The target is a bacterial transcriptional regulator of the MarR family. The site on it was made of helices, neighbouring loops and a short piece of strand, and the binder was a nanobody (VHH) of 116 residues.

Target sequence: MTTKRSLDIQVKRIYDSPAPDDGSRVLIDRLWPRGVSKERAGLDAWEKELAPSDELRRWYGHDPDHYDEFAARYRQELAEPARAAELDRLRALARAGRLTLLTATKDLPHGHVRVLTDVLTSS

Starting nanobody: QLQLVESGGGLVQAGGSLRLSCTASGSTSEAGWFRQGPGKEREFVAYITVRLGRTYYADSVKGRFTISRDNAKNTLYLQMNSLKSEDTAVYYCAAEDARDPGIKVWGKGTRVTVSS

Predicted starting complex, target first:
């Protein structure tokens, strides 16, 4: 009998009010969001190195026509050996309680946090 | 810049115990331990969150290792019990400066060798 691994991950915009049941609140943007103080953000962590590279972010430009290529390239960035320990850390955090991934990005269906959630849950 | 200094590593027989310390030069937010065994990639070991104070662990060490923090001393601890040869690694402390979040700082590491 292997230990069942169940991940409770939700995605919110950082501009949404923190909720008591958000659990661990982790920002996944490379740049600090405008108009948000550290106090108001209520973060447990800011994982800049797991966000898409500046090169990839600028190339994507939030253009839905580019989403499939963006997702493929971002998965490649997350697959680099240098990221493995941090991904495993986030998986362990999500097993310890709800993990809320935060971003300033408006277009959540065509954003990086969806890709990251898929990577975290697919182990 | 925040500086982290690990100590407490050494040679220990399998089944033994060690306590690692990591002293920070200033206040930290989230912090924890990683390790890198010979010829292997760095792996996550244990972490403690800032806001909720939760501790969480890699599956390979759960039940054997305990992370704790003394904020008054800016010191993070890793109590390692029931050590196995697979625990042999250089252990690294990692933390974010409370005044500059998003920037993870690493110590130079402390070596732990578990002999049979």
């Amino acid at each position: 009998m292997t230990t069942k691994r169940s991940l409770d991950i939700q995605v919110k915009r950082i501009y949404d009010s923190p909720a008591p049941d958000d659990g661990s609140r982790v920002l996944i943007d490379r740049l600090w969001p405008r108009g948000v103080s550290k106090e108001r953000a209520g973060l447990d962590a800011w994982e800049k190195e797991l966000a898409p590279s500046d090169e990839l972010r600028r190339w994507y430009g939030h253009d839905p026509d580019h989403y499939d290529e963006f997702a493929a390239r971002y998965r490649q960035e997350l697959a680099e050996p240098a990221r493995a320990a941090e991904l495993d850390r986030l998986r362990a955090l999500a097993r310890a309680g709800r993990l809320t991934l935060l971003t300033a990005t408006k277009d959540l269906p065509h954003g990086h946090v969806r890709v990251l959630t898929d990577v975290l849950t697919s182990s | 810049q925040l500086q982290l200094v690990e100590s407490g590593g050494g040679l220990v027989q399998a089944g033994g115990s060690l306590r690692l310390s990591c002293t920070a030069s200033g206040s930290t937010s989230e912090a924890g331990w990683f390790r890198q065994g010979p010829g292997k990639e760095r792996e996550f070991v244990a972490y403690i969150t800032v806001r909720l104070g939760r501790t969480y662990y890699a599956d390979s060490v759960k039940g054997r290792f305990t992370i704790s923090r003394d904020n008054a001393k800016n010191t993070l601890y890793l109590q390692m019990n029931s050590l196995k040869s697979e625990d042999t690694a250089v252990y690294y402390c990692a933390a974010e400066d409370a005044r500059d979040p998003g920037i993870k700082v690493w110590g130079k590491g402390t070596r732990v060798t578990v002999s049979s």

Residues are numbered sequentially along each chain, not by an antibody scheme. None of these nanobodies was made or assayed, so every structure and outcome is a computed prediction.

At the start, the nanobody's Phe34, Phe44, Tyr47 and Tyr56 lay along the target helix that carries Ala85, Glu86, Arg89, Ala92 and Leu93. Its Glu30, Arg51 and Lys104 formed salt bridges with the target's Arg89, Asp44 and Glu86, respectively. Each variant was built on the best design so far, called the reference, and compared with it.

With Ser29 to Thr in the nanobody, the complex was predicted to be about as stable as before. Threonine keeps the hydroxyl and adds a methyl group, but neither residue made a lasting contact with the target. The starting design remained the reference.

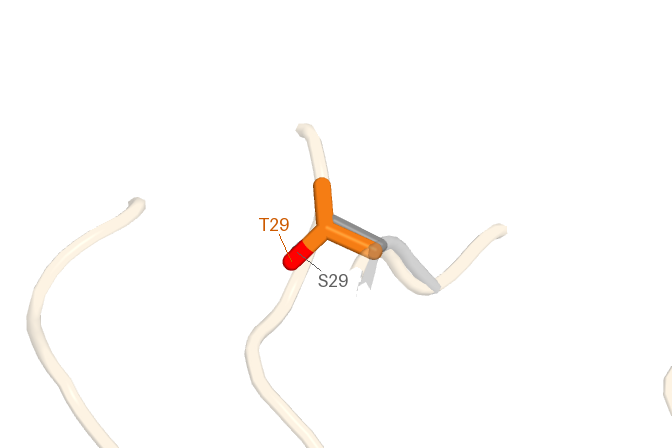
Ser29 to Thr, with the old side chain gray and the new one orange; target residues, blue in close-ups, are too distant to appear here. Throughout, dashed lines are the polar contacts of just the one model drawn; a bond that most other predictions lack is treated as absent in the text.

Swapping Glu30 to Met was expected to strengthen binding. The glutamate had paired with the target's Arg89, but it also sat near the like charge of the target's Glu47. Methionine, neutral and flexible, rested against target residues Asp44 and Leu93, while the binder's Ser29 gained a hydrogen bond to the Asp44 backbone. Less repulsion and added packing probably outweighed the lost salt bridge. This variant became the reference.

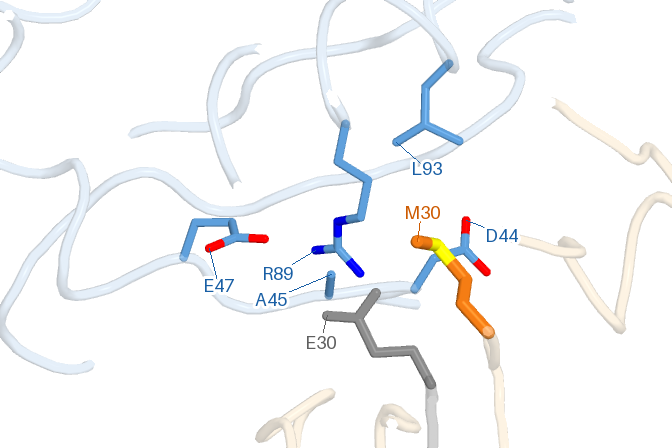
Glu30 to Met, among the target's Asp44, Ala45, Glu47, Arg89 and Leu93.

The next change was Pro101 to Leu, and the modelled hold on the target became tighter. Proline had touched the target's Trp32, Lys38 and Trp46, whereas leucine met Leu43. Farther off, the binder's Arg54 settled against the target's Ala96 and Gly97. A hydrophobic pairing of leucines or a freer backbone may have helped, though the contacts alone do not show why the trade paid. Leu101 was carried forward.

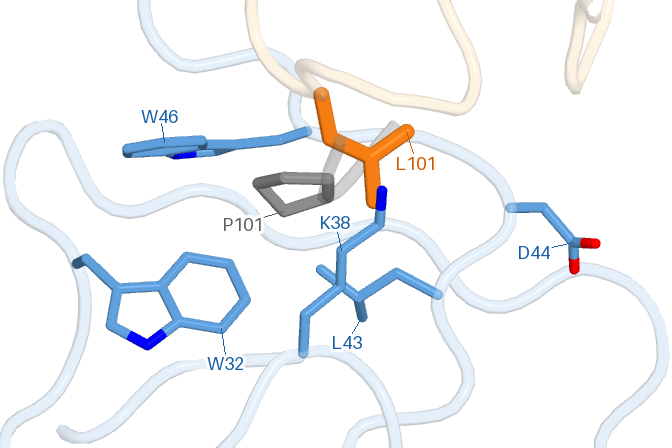
Pro101 to Leu, with the target's Trp32, Lys38, Leu43 and Trp46.

After Tyr56 to Met, predicted binding deteriorated. Tyrosine had hydrogen-bonded to the target's Arg89 and lain against Arg89, Ala92 and Leu93. Methionine kept only the last two partners. An aromatic ring with a hydroxyl suits an arginine neighbour, and the likely cost was giving this up without finding a new partner for position 56. The reference kept its tyrosine.

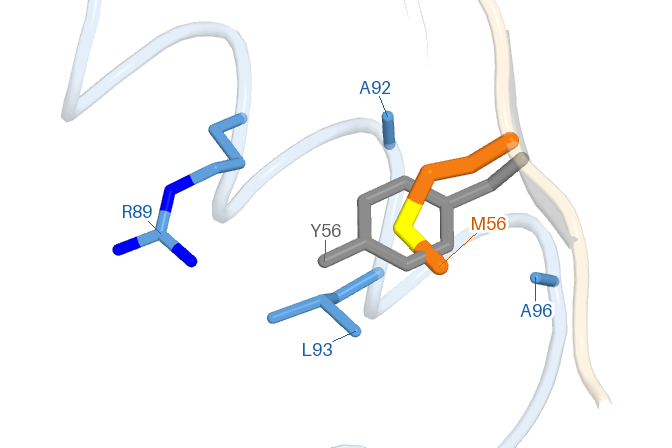
Tyr56 to Met, beside the target's Arg89, Ala92, Leu93 and Ala96.

Ser29 to Thr, Thr49 to Val and Leu101 to Tyr came together, and their computed affinity exceeded that of the reference. Thr29 kept the hydrogen bond to the backbone of the target's Asp44 and also leaned on that residue. Val49 reached Asp44 too, where threonine had only grazed the target's Ser24 and Leu93.

Tyr101 left the target's Leu43 for Trp32, Lys38 and Trp46, whose rings and long aliphatic chain are natural company for an aromatic side chain. Next to it, the binder's Gly102 gained a backbone-to-backbone hydrogen bond with Trp46, and Ile103 came to rest on the same tryptophan. No single swap can take the credit, and all three entered the reference.

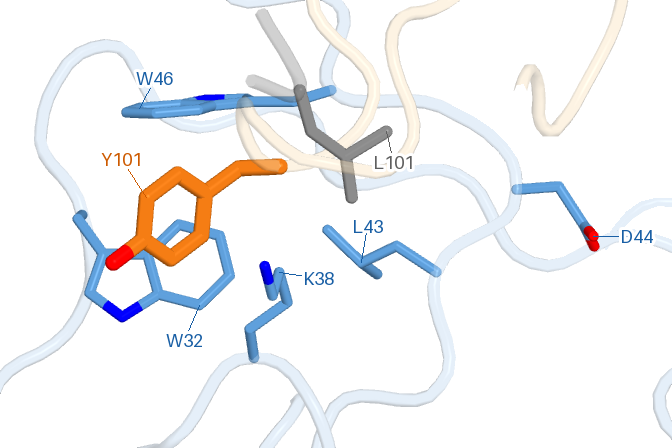
Leu101 to Tyr, with the target's Trp32, Lys38, Leu43 and Trp46.

Lys104 to Gln lowered the predicted affinity relative to the reference. Lysine had formed a salt bridge with the target's Glu86, despite lying near the positive Arg89. Glutamine removed that repulsion but offered Glu86 only a neutral hydrogen bond. Here the charge pair seems to have been worth its awkward neighbour, and lysine stayed.

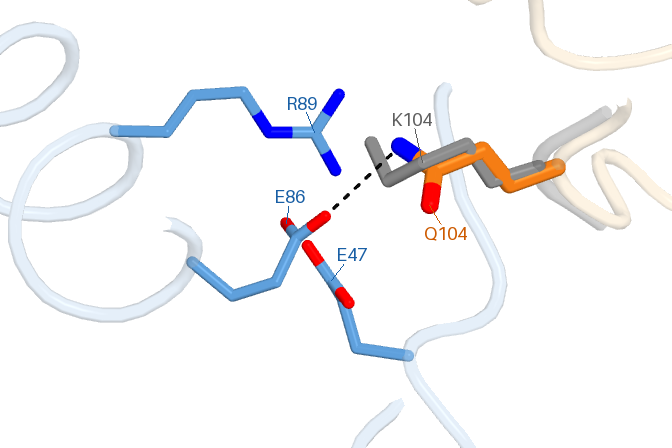
Lys104 to Gln, near the target's Glu47, Glu86 and Arg89.

Once the binder acquired Tyr47 to Asn, Val49 to Ile and Leu52 to Val, the modelled complex was less stable. Asn47 kept tyrosine's contact with the target's Arg89 and added a hydrogen bond, while the binder's Tyr56 lost its own bond to that arginine. Position 49 shifted from the target's Asp44 to Leu93, and position 52 let go of Gly23 and Ser24. This variant alone could not apportion the blame, and none of its swaps was kept.

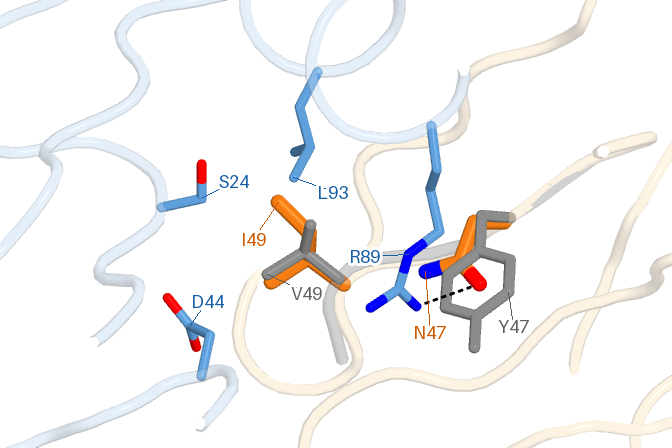
Val49 to Ile and Tyr47 to Asn, with the target's Ser24, Asp44, Arg89 and Leu93.

Ile103 to Trp was predicted to weaken binding greatly. Isoleucine had fitted against the target's Trp46 and Lys48, but tryptophan found no stable contact. The binder's Phe34 also came away from the target's Arg89, and its Arg54 from Ala96 and Gly97. The bulky indole probably could not be accommodated and disturbed the wider interface. Ile103 was retained.

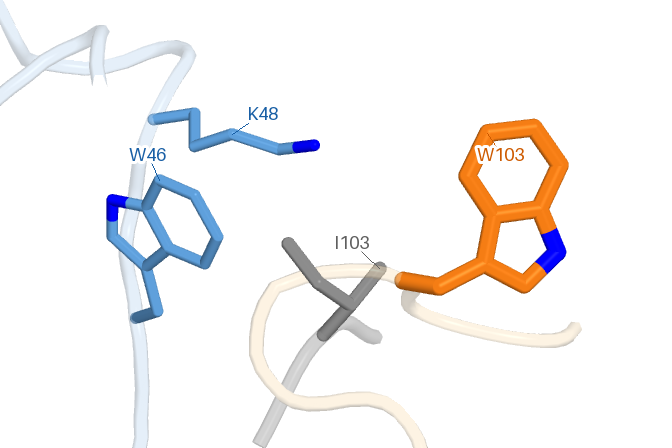
Ile103 to Trp, beside the target's Trp46 and Lys48.

Changing Leu52 to Gln made the computed hold neither appreciably tighter nor looser. Leucine had lain against the target's Gly23 and Ser24, which the polar glutamine merely brushed. That packing apparently counted for little, or was offset by a new salt bridge from the binder's Glu96 to the target's Arg89. The reference was unchanged.

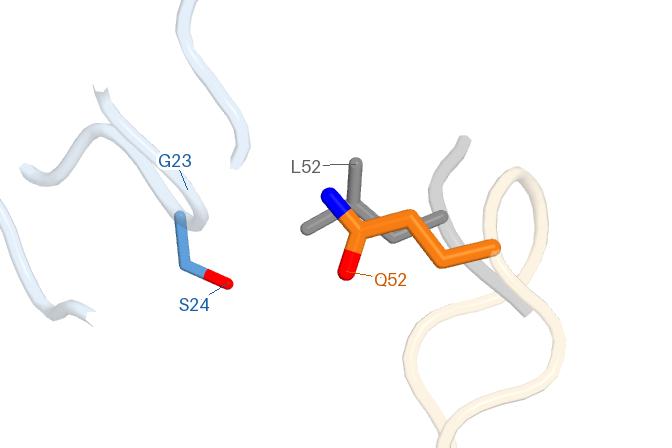
Leu52 to Gln, next to the target's Gly23 and Ser24.

Predicted binding after Thr29 to Ala remained comparable. Alanine still touched the target's Asp44, but without a hydroxyl it lost the hydrogen bond to that residue's backbone. The bond therefore looked dispensable, although the binder's Glu96 again paired with the target's Arg89 and may have compensated. Thr29 stayed in the reference.

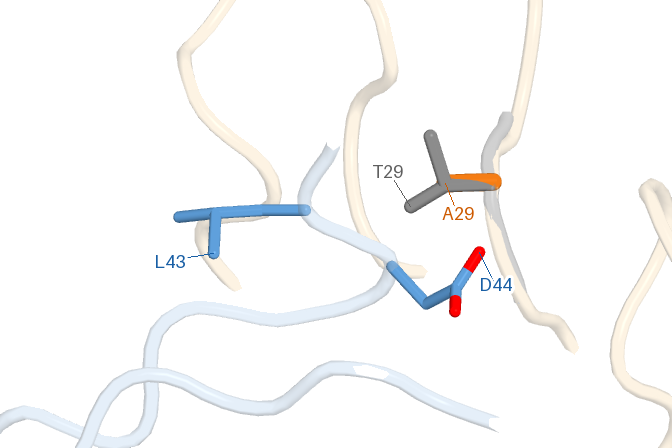
Thr29 to Ala, with the target's Leu43 and Asp44.

The affinity expected from Lys104 to Trp trailed that of the reference. Tryptophan hydrogen-bonded to the backbone of the target's Trp46 and lay against Glu47, but the salt bridge to Glu86 was gone. The binder's Phe34 also lost touch with the target's Ala85 and Arg89. Two very different neutral residues had now fallen short at 104, which suggests that the positive charge mattered. The swap was dropped.

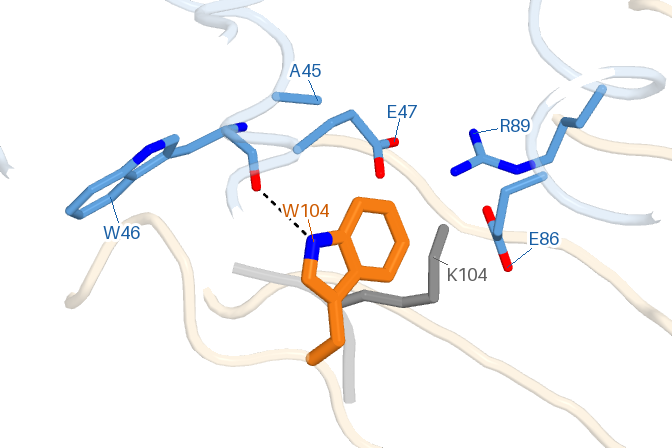
Lys104 to Trp, among the target's Trp46, Glu47, Glu86 and Arg89.

With Tyr56 to Pro, the modelled affinity was neither clearly raised nor lowered. Like methionine, proline lost the target's Arg89 and kept Ala92 and Leu93, but its compact ring also reached Ala96. This extra nonpolar contact may explain why it broke even where methionine had not. The reference continued with Tyr56.

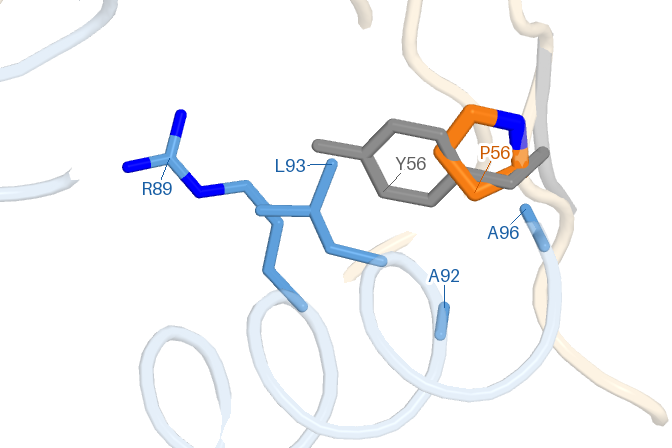
Tyr56 to Pro, beside the target's Arg89, Ala92, Leu93 and Ala96.

Given Tyr101 to Phe, the complex was computed to be about as stable as before. Phenylalanine met the same target residues, Trp32, Lys38 and Trp46, and no contact changed elsewhere. Because this swap removes only the hydroxyl, it suggests that the ring supplied whatever tyrosine contributed. Tyr101 was left in place.

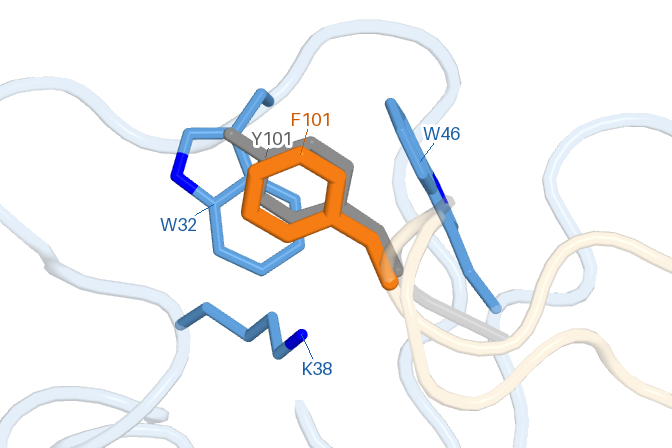
Tyr101 to Phe, with the target's Trp32, Lys38 and Trp46.

Leu52 to Val, now on its own, was expected to leave binding essentially unchanged. The shorter side chain no longer reached the target's Gly23 and Ser24. The binder's Arg51 lost its salt bridge with the target's Asp44, while its Glu96 gained one with Arg89. The earlier setback involving Val52 thus probably arose from Asn47, Ile49 or the combination. The reference kept leucine.

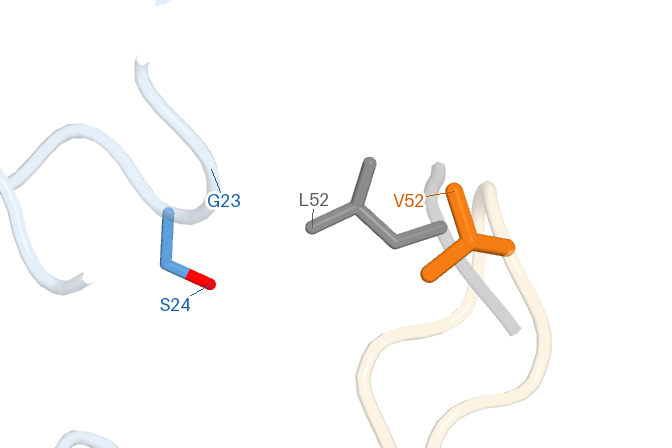
Leu52 to Val, near the target's Gly23 and Ser24.

Another variant combined Arg54 to His, Arg99 to Tyr and Ile103 to Phe, and its predicted hold was far looser. Arg54 had stretched along the target's Ala96 and Gly97 and hydrogen-bonded to the Arg98 backbone, none of which histidine managed. Position 99 only skimmed the target's Lys38 with either side chain. Phe103 lost the target's Trp46 and scarcely met Lys48. This echoed tryptophan at 103, though the losses at 54 could also have been responsible. All three swaps were discarded.

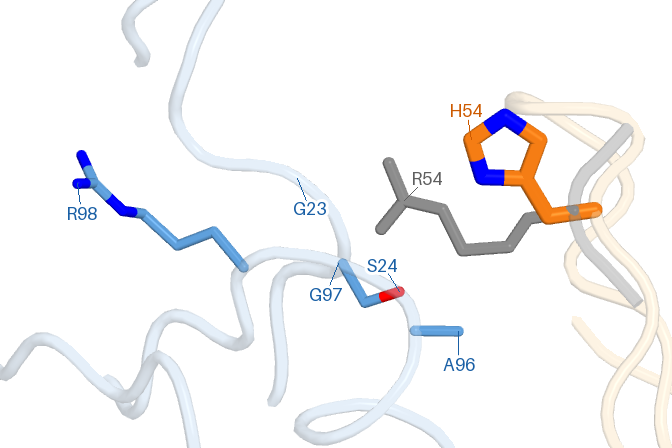
Arg54 to His, with the target's Gly23, Ser24, Ala96, Gly97 and Arg98.

Following Gly102 to Arg, computed binding remained comparable. The backbone hydrogen bond with the target's Trp46 survived, and arginine added contacts with Leu43, Asp44 and Ala45, plus a hydrogen bond to the Leu43 backbone. The contacts do not explain why no gain followed; the cost of ordering a long, flexible side chain is one possibility. Glycine was kept.

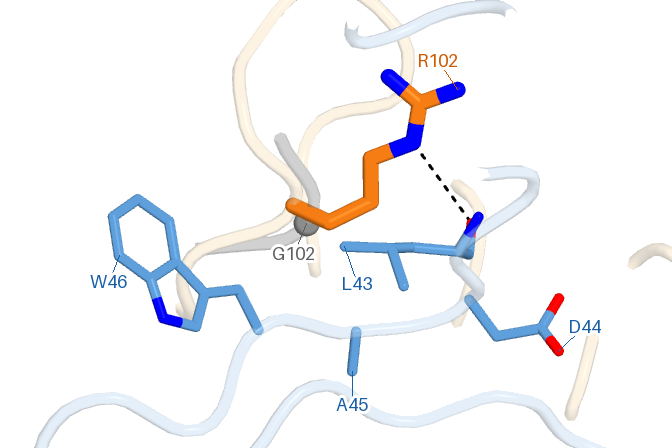
Gly102 to Arg, alongside the target's Leu43, Asp44, Ala45 and Trp46.

The best design overall carried Ser29 to Thr, Glu30 to Met, Thr49 to Val and Pro101 to Tyr, the last by way of leucine. It was predicted to bind far better than the starting nanobody, and its interface was modelled with confidence.

Final nanobody: QLQLVESGGGLVQAGGSLRLSCTASGSTTMAGWFRQGPGKEREFVAYIVVRLGRTYYADSVKGRFTISRDNAKNTLYLQMNSLKSEDTAVYYCAAEDARDYGIKVWGKGTRVTVSS

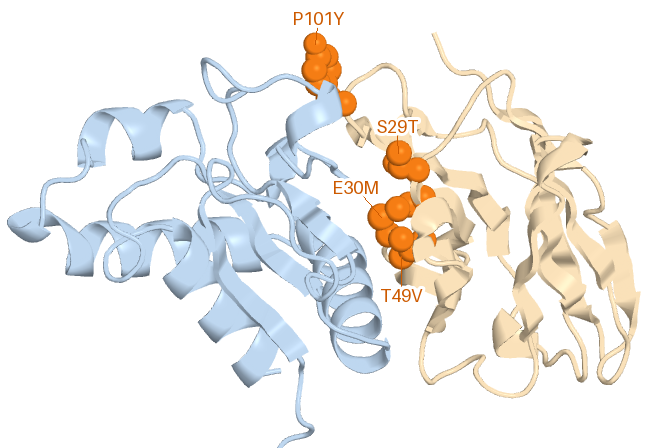
The whole final complex, with the target pale blue, the binder pale orange and the side chains that differ from the start as orange spheres.

For this target, the predictions favor uncharged packing around its Asp44 and Trp46. That means methionine over glutamate at binder position 30, near the target's acidic residues, and isoleucine at 103. At 101, leucine outdid proline, and the best design laid an aromatic ring against the target's Trp32, Lys38 and Trp46, with tyrosine and phenylalanine serving alike. Thr29 and Val49 also met Asp44, though neither was shown to help alone.

Along the target's helix, the predictions favor a positive residue at binder position 104 to pair with Glu86. Position 56 did best when it covered the target's Ala92 and Leu93 and also engaged either Arg89 or Ala96. The binder's Phe34, Phe44 and Tyr47 lined this helix and Arg54 reached the loop beyond it, but their separate contributions were not isolated. Positions 29, 52 and 102 tolerated the single swaps tried. The choices to avoid are an acid at 30, methionine at 56, a neutral residue at 104 and, above all, a bulky aromatic at 103.